Designing a minibinder against a bacterial IrrE N-terminal-like domain

The target is a bacterial IrrE N-terminal-like domain-containing protein.

Target sequence: MTRSGYYKEMRALALSKRTEHNVQTSSLNLRTIRRLYKSEKIRIDPWDLKGSRVRAAYFCDNDDNSVMVNSNLPREPKLFALVHELKHHYVDRPSILKGLHTCGAYNENEMVEIGAEVFSAEFIYPEAEMRDLANRLGITSSSCTPTKVVEFKRSCLAIVSYKFIVKRFEWFGFCEEGHFKHEQFQKLEESLYGLPIYKQAWFQRYRARRKSSPSRFRP

Starting minibinder: MSELEKAIEEKAEELRKEYGPEAVIVLDGPIVEVTVNGFKLVARISKVDGKLKPEILEPIEDDYIDAKLNKNFDKAQILLNKLIWKVRKALE

Computed backbone of the complex, before any changes:
Amino acid sequence: MTRSGYYKEMRALALSKRTEHNVQTSSLNLRTIRRLYKSEKIRIDPWDLKGSRVRAAYFCDNDDNSVMVNSNLPREPKLFALVHELKHHYVDRPSILKGLHTCGAYNENEMVEIGAEVFSAEFIYPEAEMRDLANRLGITSSSCTPTKVVEFKRSCLAIVSYKFIVKRFEWFGFCEEGHFKHEQFQKLEESLYGLPIYKQAWFQRYRARRKSSPSRFRP
Amino acid sequence: MSELEKAIEEKAEELRKEYGPEAVIVLDGPIVEVTVNGFKLVARISKVDGKLKPEILEPIEDDYIDAKLNKNFDKAQILLNKLIWKVRKALE
Repeated sequence: MTRSGYYKEMRALALSKRTEHNVQTSSLNLRTIRRLYKSEKIRIDPWDLKGSRVRAAYFCDNDDNSVMVNSNLPREPKLFALVHELKHHYVDRPSILKGLHTCGAYNENEMVEIGAEVFSAEFIYPEAEMRDLANRLGITSSSCTPTKVVEFKRSCLAIVSYKFIVKRFEWFGFCEEGHFKHEQFQKLEESLYGLPIYKQAWFQRYRARRKSSPSRFRP
Repeated sequence: MSELEKAIEEKAEELRKEYGPEAVIVLDGPIVEVTVNGFKLVARISKVDGKLKPEILEPIEDDYIDAKLNKNFDKAQILLNKLIWKVRKALE
């Protein structure tokens, strides 16, 4: 099987599994992926691994399936990591049980790991939906600017990072690989749209006041 | 030997058979030394709030910058986590 054929199958599987589990882009989050994991009988074990680039790992034997996830991951990378390991559960479990694959996320088979990335991208945000939003925002190969990437992220309902969006836009041909390598999208977003609520001074004071006023006992 | 240390010994032996010479696992009670392709990771496994928790003893934090550049650090951490997964199941 060619690499191209394998990746096409991974995308098709992602869409099939979305249908099977009634997954919608706008409702896919950490709560709903944990629910999906429960229905698939896969245990989630969060671990605090200092200094680690390890995001997650899938372990299985004949009786059990488990995913260990780095508890220090932000929401968007954590969701991506959980979907990445879900591909190993759906596709690679027979090979793992036979001893053909030894270490989860750091499997040396490049095609298998890129296949998990392809599956994850399509599962979280189908290409058709992503292209449709990009089209409505006027994003093309001649108009894929940092500001448009920020606009896209703020408009989409998927829980995805700027890195996710840029990588998908590279795949779509809207920009060359590495075009945004040095872009600081979070800073750009703040300059265009202001600080997010959790960084705003009034919210910080609100949170501090609520914590320092025992409600309440607050009878 | 504690129940925890006994389980660690048992599951480390399973992993040695599964991985062969690619990975070397050396035990000193609850301390586990995992070496993958010459990269050494040392951790203490303890029970905290009913859960098994690794504490990395080597590499030390000052060396993390160089360790992060080495894929074998990642492989050693995955092997350590697989050991912990097997041990937890044995104790449950």

Every structure and every effect on binding described here is a computational prediction, not a measurement.

The first round makes the mutation N81→M in the binder's second helix, and it is predicted to improve binding greatly. The asparagine rests against the target's F59 and M68. Methionine keeps those neighbors and also reaches W47, V54 and A57. This patch of the target is hydrophobic, so a long, flexible, nonpolar side chain probably fills it better than a short amide that is costly to remove from water. The M81 design becomes the current lead.

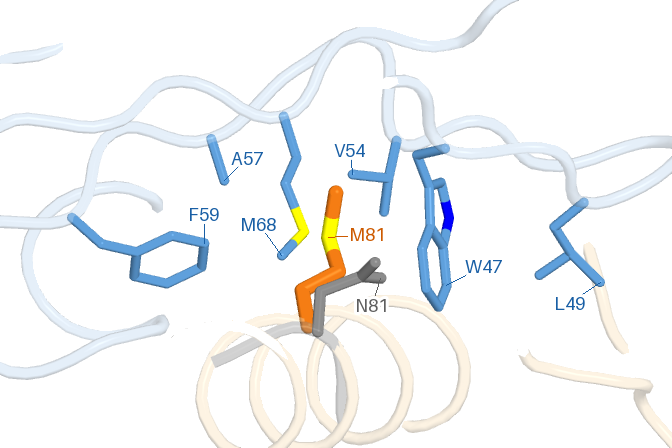
N81→M, with the old side chain in gray, the new one in orange, and target residues including W47, V54, A57, F59 and M68 in blue. Here and below, any dashes link polar atoms that lie close in one sampled model; some don't hold up in repeat predictions, and the text doesn't count them.

One helical turn away, Q77→Y is predicted to impair binding. The glutamine hydrogen bonds to the target's S52 and lies against L49 and V54. Tyrosine keeps L49 and gains W47, but gives up S52 and V54, while the binder's L80 and I84 lose their contacts with the target's W47 and M68. The ring may be too bulky for a site that suits a slim polar group. Q77 stays.

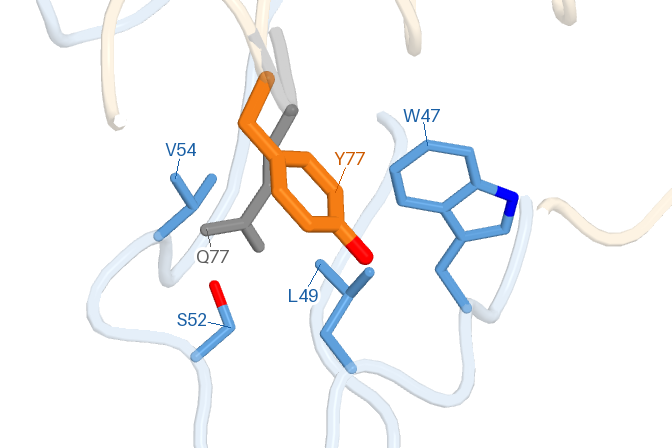
Q77→Y beside the target's W47, L49, S52 and V54.

Near the end of the same helix, K89→R is predicted to be neutral. Lysine forms a salt bridge with the target's D61, whereas arginine pairs with D64 and comes close to the positively charged R43. Trading one acidic partner for another seems to gain nothing, and the lead keeps its lysine.

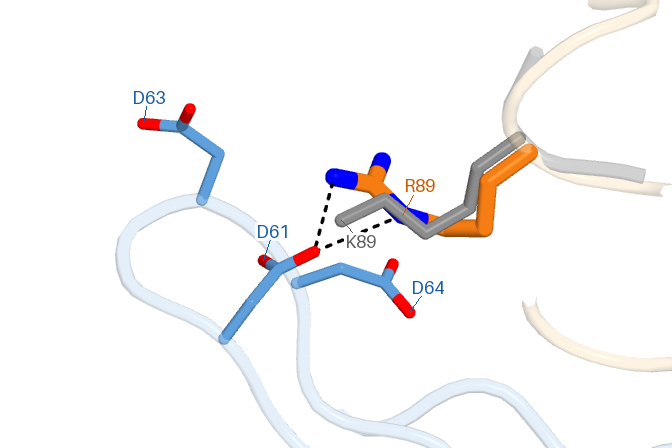
K89→R beside the target's D61, D63 and D64.

Round four tries I78→M, also in the second helix, and predicted affinity is about the same. Isoleucine touches the target's V54, and methionine adds A57 and the loop from G104 to Y106. Broader contact does not automatically make a better design, and the mutation is not kept.

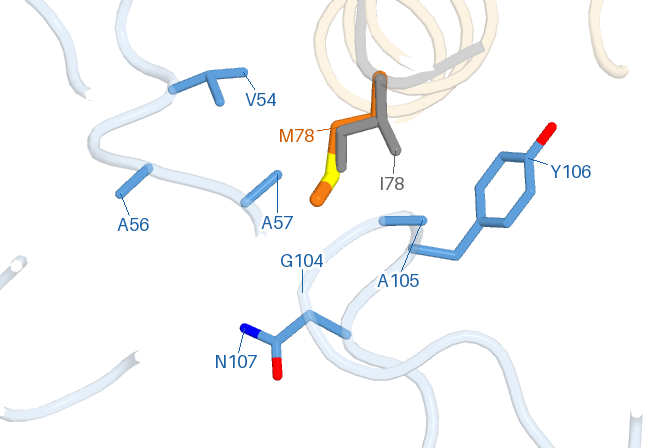
I78→M among target residues including V54, A57, G104, A105 and Y106.

Next, Y19→T in the first helix and N70→E in a loop arrive together, with no clear change in predicted binding. Threonine loses the tyrosine's hydrogen bond to the backbone of the target's C103. Glutamate forms a salt bridge with the target's R53 where asparagine had no stable partner, but the backbone hydrogen bond between the binder's K68 and R53 disappears. Gains and losses may cancel, though the pair cannot be separated here. Neither is carried forward.

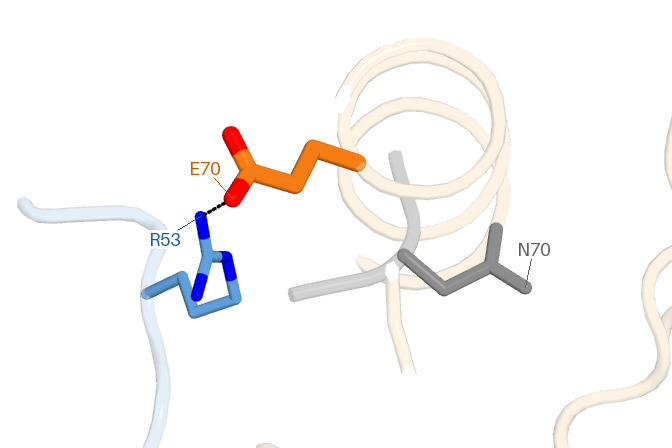
N70→E next to the target's R53.

With M81→V, predicted affinity decreases sharply. Valine still meets the target's W47, F59 and M68, but falls short of V54 and A57, which asparagine also missed. Being nonpolar is apparently not enough at this position, and reach seems to matter too. Valine's branching near the backbone also makes it a poorer helix former. The lead retains M81.

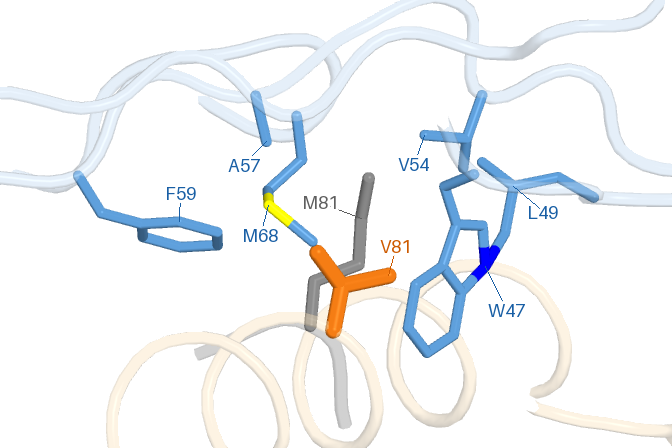
M81→V among the target's W47, L49, V54, A57, F59 and M68.

The loop mutation L69→Q is predicted to be tolerated, without benefit. Leucine and glutamine both only graze the target's R53, which may be why polarity matters little here. A salt bridge from the binder's E61 to the target's K50 is lost at no evident cost. The lead is unchanged.

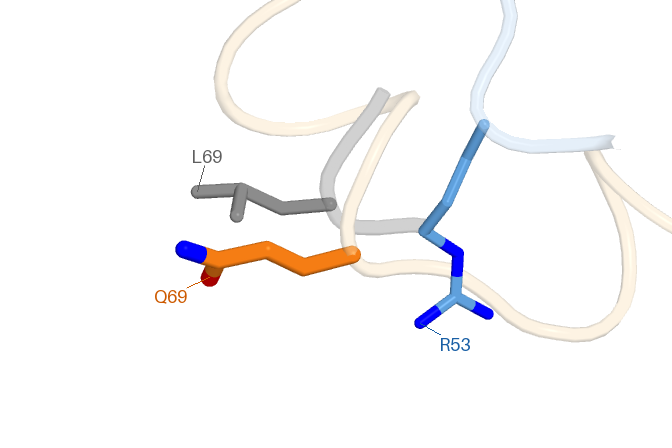
L69→Q near the target's R53.

Back in the second helix, L80→I is predicted to bind about as well as the current lead. Both isomers lean on the target's W47, so moving the branch point appears to preserve the hydrophobic contact. L80 remains.

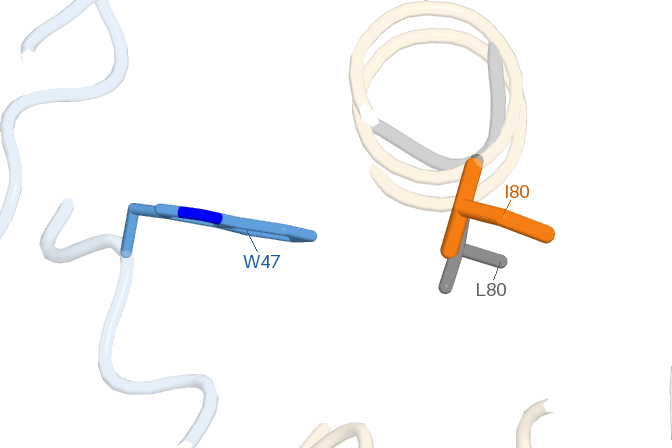
L80→I alongside the target's W47.

Round nine introduces K68→F in a loop, and the mutation is predicted to be highly damaging. In the lead, K68 has a backbone hydrogen bond with the target's R53. The variant cannot be placed reliably on the target, so there are no new contacts to explain the result. An aromatic ring might disturb the loop, but that is a guess. K68 stays.

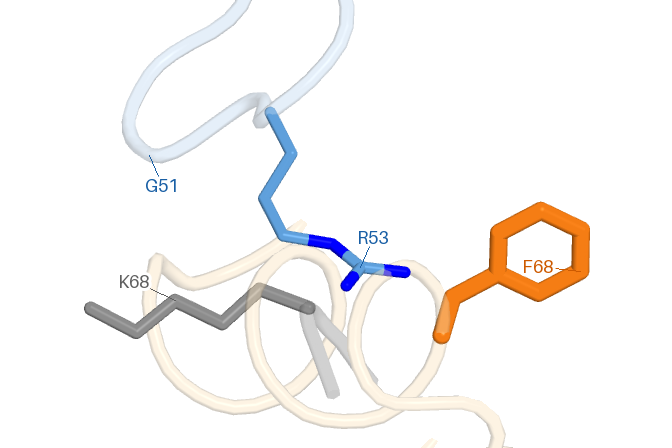
K68→F, with the variant laid onto the earlier design's pose, near the target's G51 and R53.

The pairing of L69→F in the loop with W85→F in the second helix is predicted to be beneficial. Residue 69 still only brushes the target's R53. At 85, either ring sits against the target's F59 and C60, but phenylalanine exchanges tryptophan's D61 contact and hydrogen bond to D64 for close contact with D64 and S66. Elsewhere, the binder's Y19 meets the target's Y106, and the binder's Y64 settles against L49 and K50. The smaller ring may fit these target strands better, though neither mutation can be credited alone. Both enter the new lead.

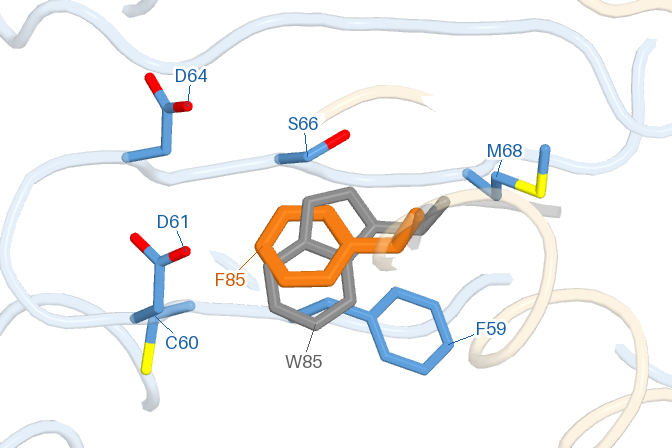
W85→F facing the target's F59, C60, D61, D64, S66 and M68.

D62→E, in a binder loop, leaves predicted affinity essentially unchanged. Neither acid makes a lasting contact with the target, so the extra length has nothing obvious to offer. The binder's L41 gains a contact with the target's W47, but the lead stays as it is.

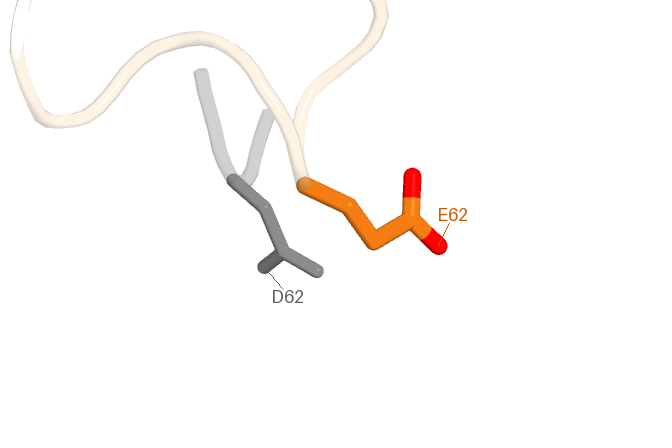
D62→E, with no target residue close enough to be drawn.

Round twelve makes K89→V, and predicted affinity increases. In the current lead, the lysine forms salt bridges with the target's D61 and D63 and touches D64. Valine keeps only the D64 contact, so the contacts do not readily explain the gain. The binder's L41 also meets the target's W47, but it did so in the previous round without benefit. Perhaps these salt bridges barely repay the cost of ordering a long, charged side chain, which would also fit arginine doing no better than lysine. V89 joins the lead.

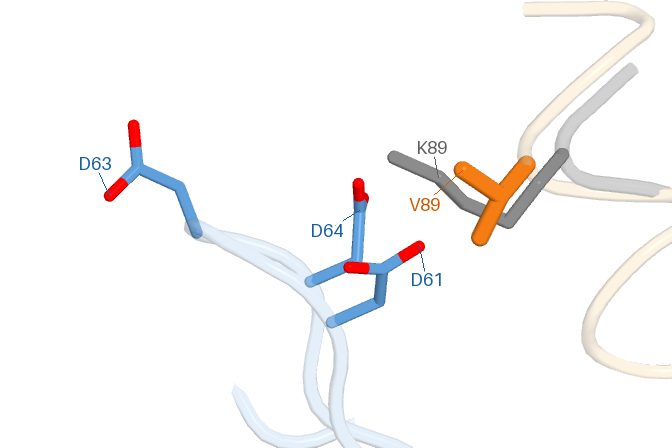
K89→V beside the target's D61, D63 and D64.

In the binder's third strand, L41→F is predicted to be deleterious. Leucine contacts the target's W47, while phenylalanine shifts to L49. The binder's F73 loses its own contact with L49, and its D74 no longer lies against the target's R53. The larger ring may displace its neighbors, and gains elsewhere, including a salt bridge from the binder's K86 to the target's D61, do not compensate. L41 is retained.

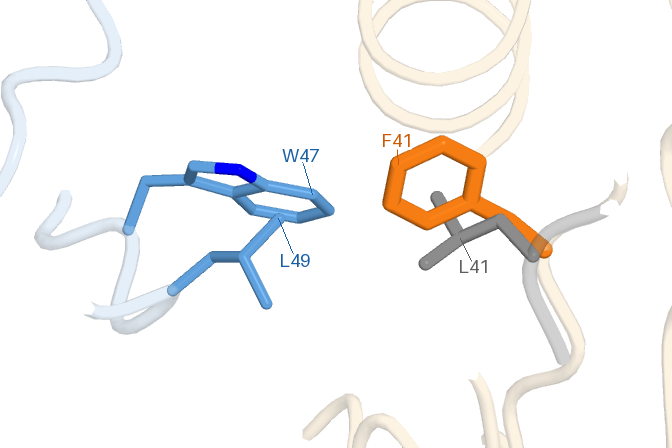
L41→F near the target's W47 and L49.

D62→E comes up again, now on the lead containing V89, and is predicted to be neutral. As before, neither side chain engages the target, and the aspartate stays.

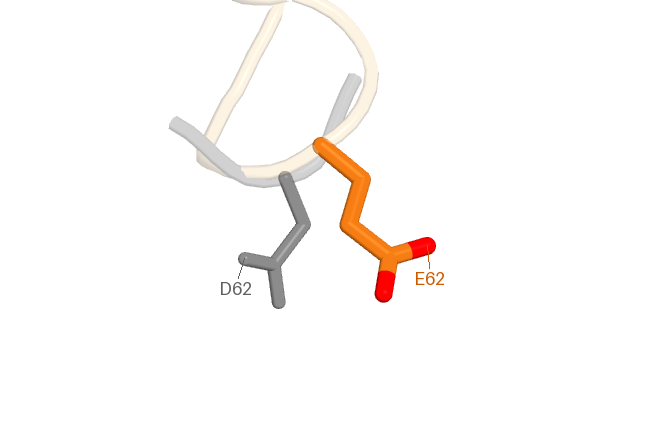
D62→E, with no target residue near enough to appear.

The mutations L52→V and P54→R, both in the binder's fourth strand, together have little predicted effect on binding. Position 52 has no stable target contact with either residue. Proline 54 only skims the target's W47, whereas arginine hydrogen bonds to the backbone of P46 and lies against M68. The binder's R88 gains polar links to the target's D45 and S66, but I56 and I78 lose touch with the target's L49 and G104, respectively. It looks like an even trade, and neither mutation is kept.

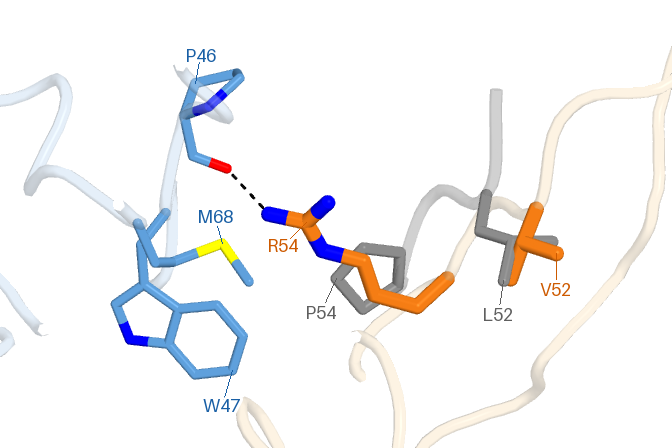
P54→R and L52→V with the target's P46, W47 and M68.

A design with both D74→E and Q77→Y in the second helix is predicted to bind far worse. Aspartate forms a salt bridge with the target's R53 and touches V54; glutamate, despite having the same charge, keeps only V54. Tyrosine lies against the target's L49 and S52 but lacks the hydrogen bonds that glutamine now makes to W47 and S52. The binder's L41 and I56 also lose contact with W47. Since Q77→Y alone was unfavorable in an earlier lead, it probably contributes, while the share of D74→E is unknown. Both are discarded.

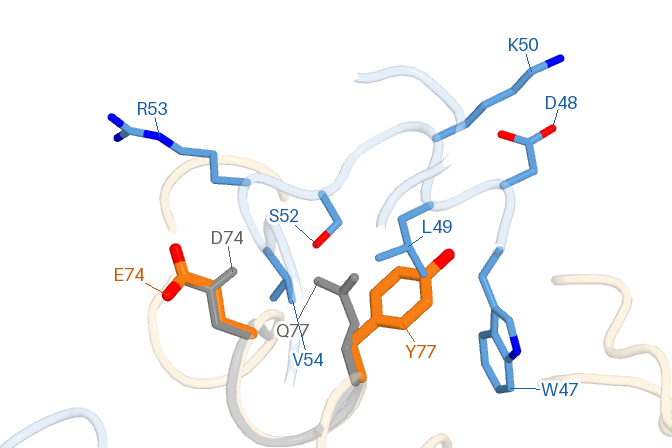
Q77→Y and D74→E among target residues including W47, L49, S52, R53 and V54.

The best design overall is the lead from round twelve, carrying L69→F, N81→M, W85→F and K89→V. It is predicted to bind far better than the starting design, and its interface is modelled with confidence.

Final sequence: MSELEKAIEEKAEELRKEYGPEAVIVLDGPIVEVTVNGFKLVARISKVDGKLKPEILEPIEDDYIDAKFNKNFDKAQILLMKLIFKVRVALE

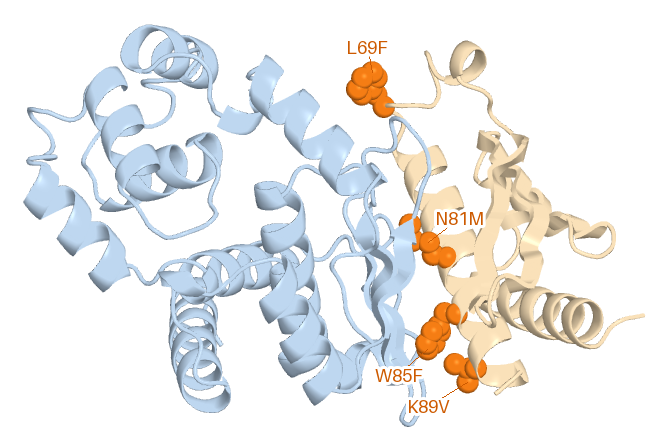
The whole final complex, with the target in pale blue, the binder in pale orange, and side chains that differ from the start as orange spheres.

Against this target, the predictions favor a helix that covers the hydrophobic surface formed by W47, F59 and M68. Binder position 81 gives the clearest signal: it calls for a long, flexible, nonpolar side chain, with methionine well ahead of asparagine and valine. The binder's L41, I56, I78, L80 and F85 extend that cover, although the evidence for F85 is shared with F69. Toward the target's S52 and R53, the preferred design keeps a hydrogen-bonding glutamine at 77 and a salt-bridging aspartate at 74. At 89, valine is favored over lysine despite the acidic target residues nearby.

The predictions argue against shortening residue 81 or placing the aromatic rings tried at binder positions 41, 68 and 77. They also give little reason to add salt bridges or contacts for their own sake, especially where doing so disturbs the fit around the target's W47 and its neighboring loop.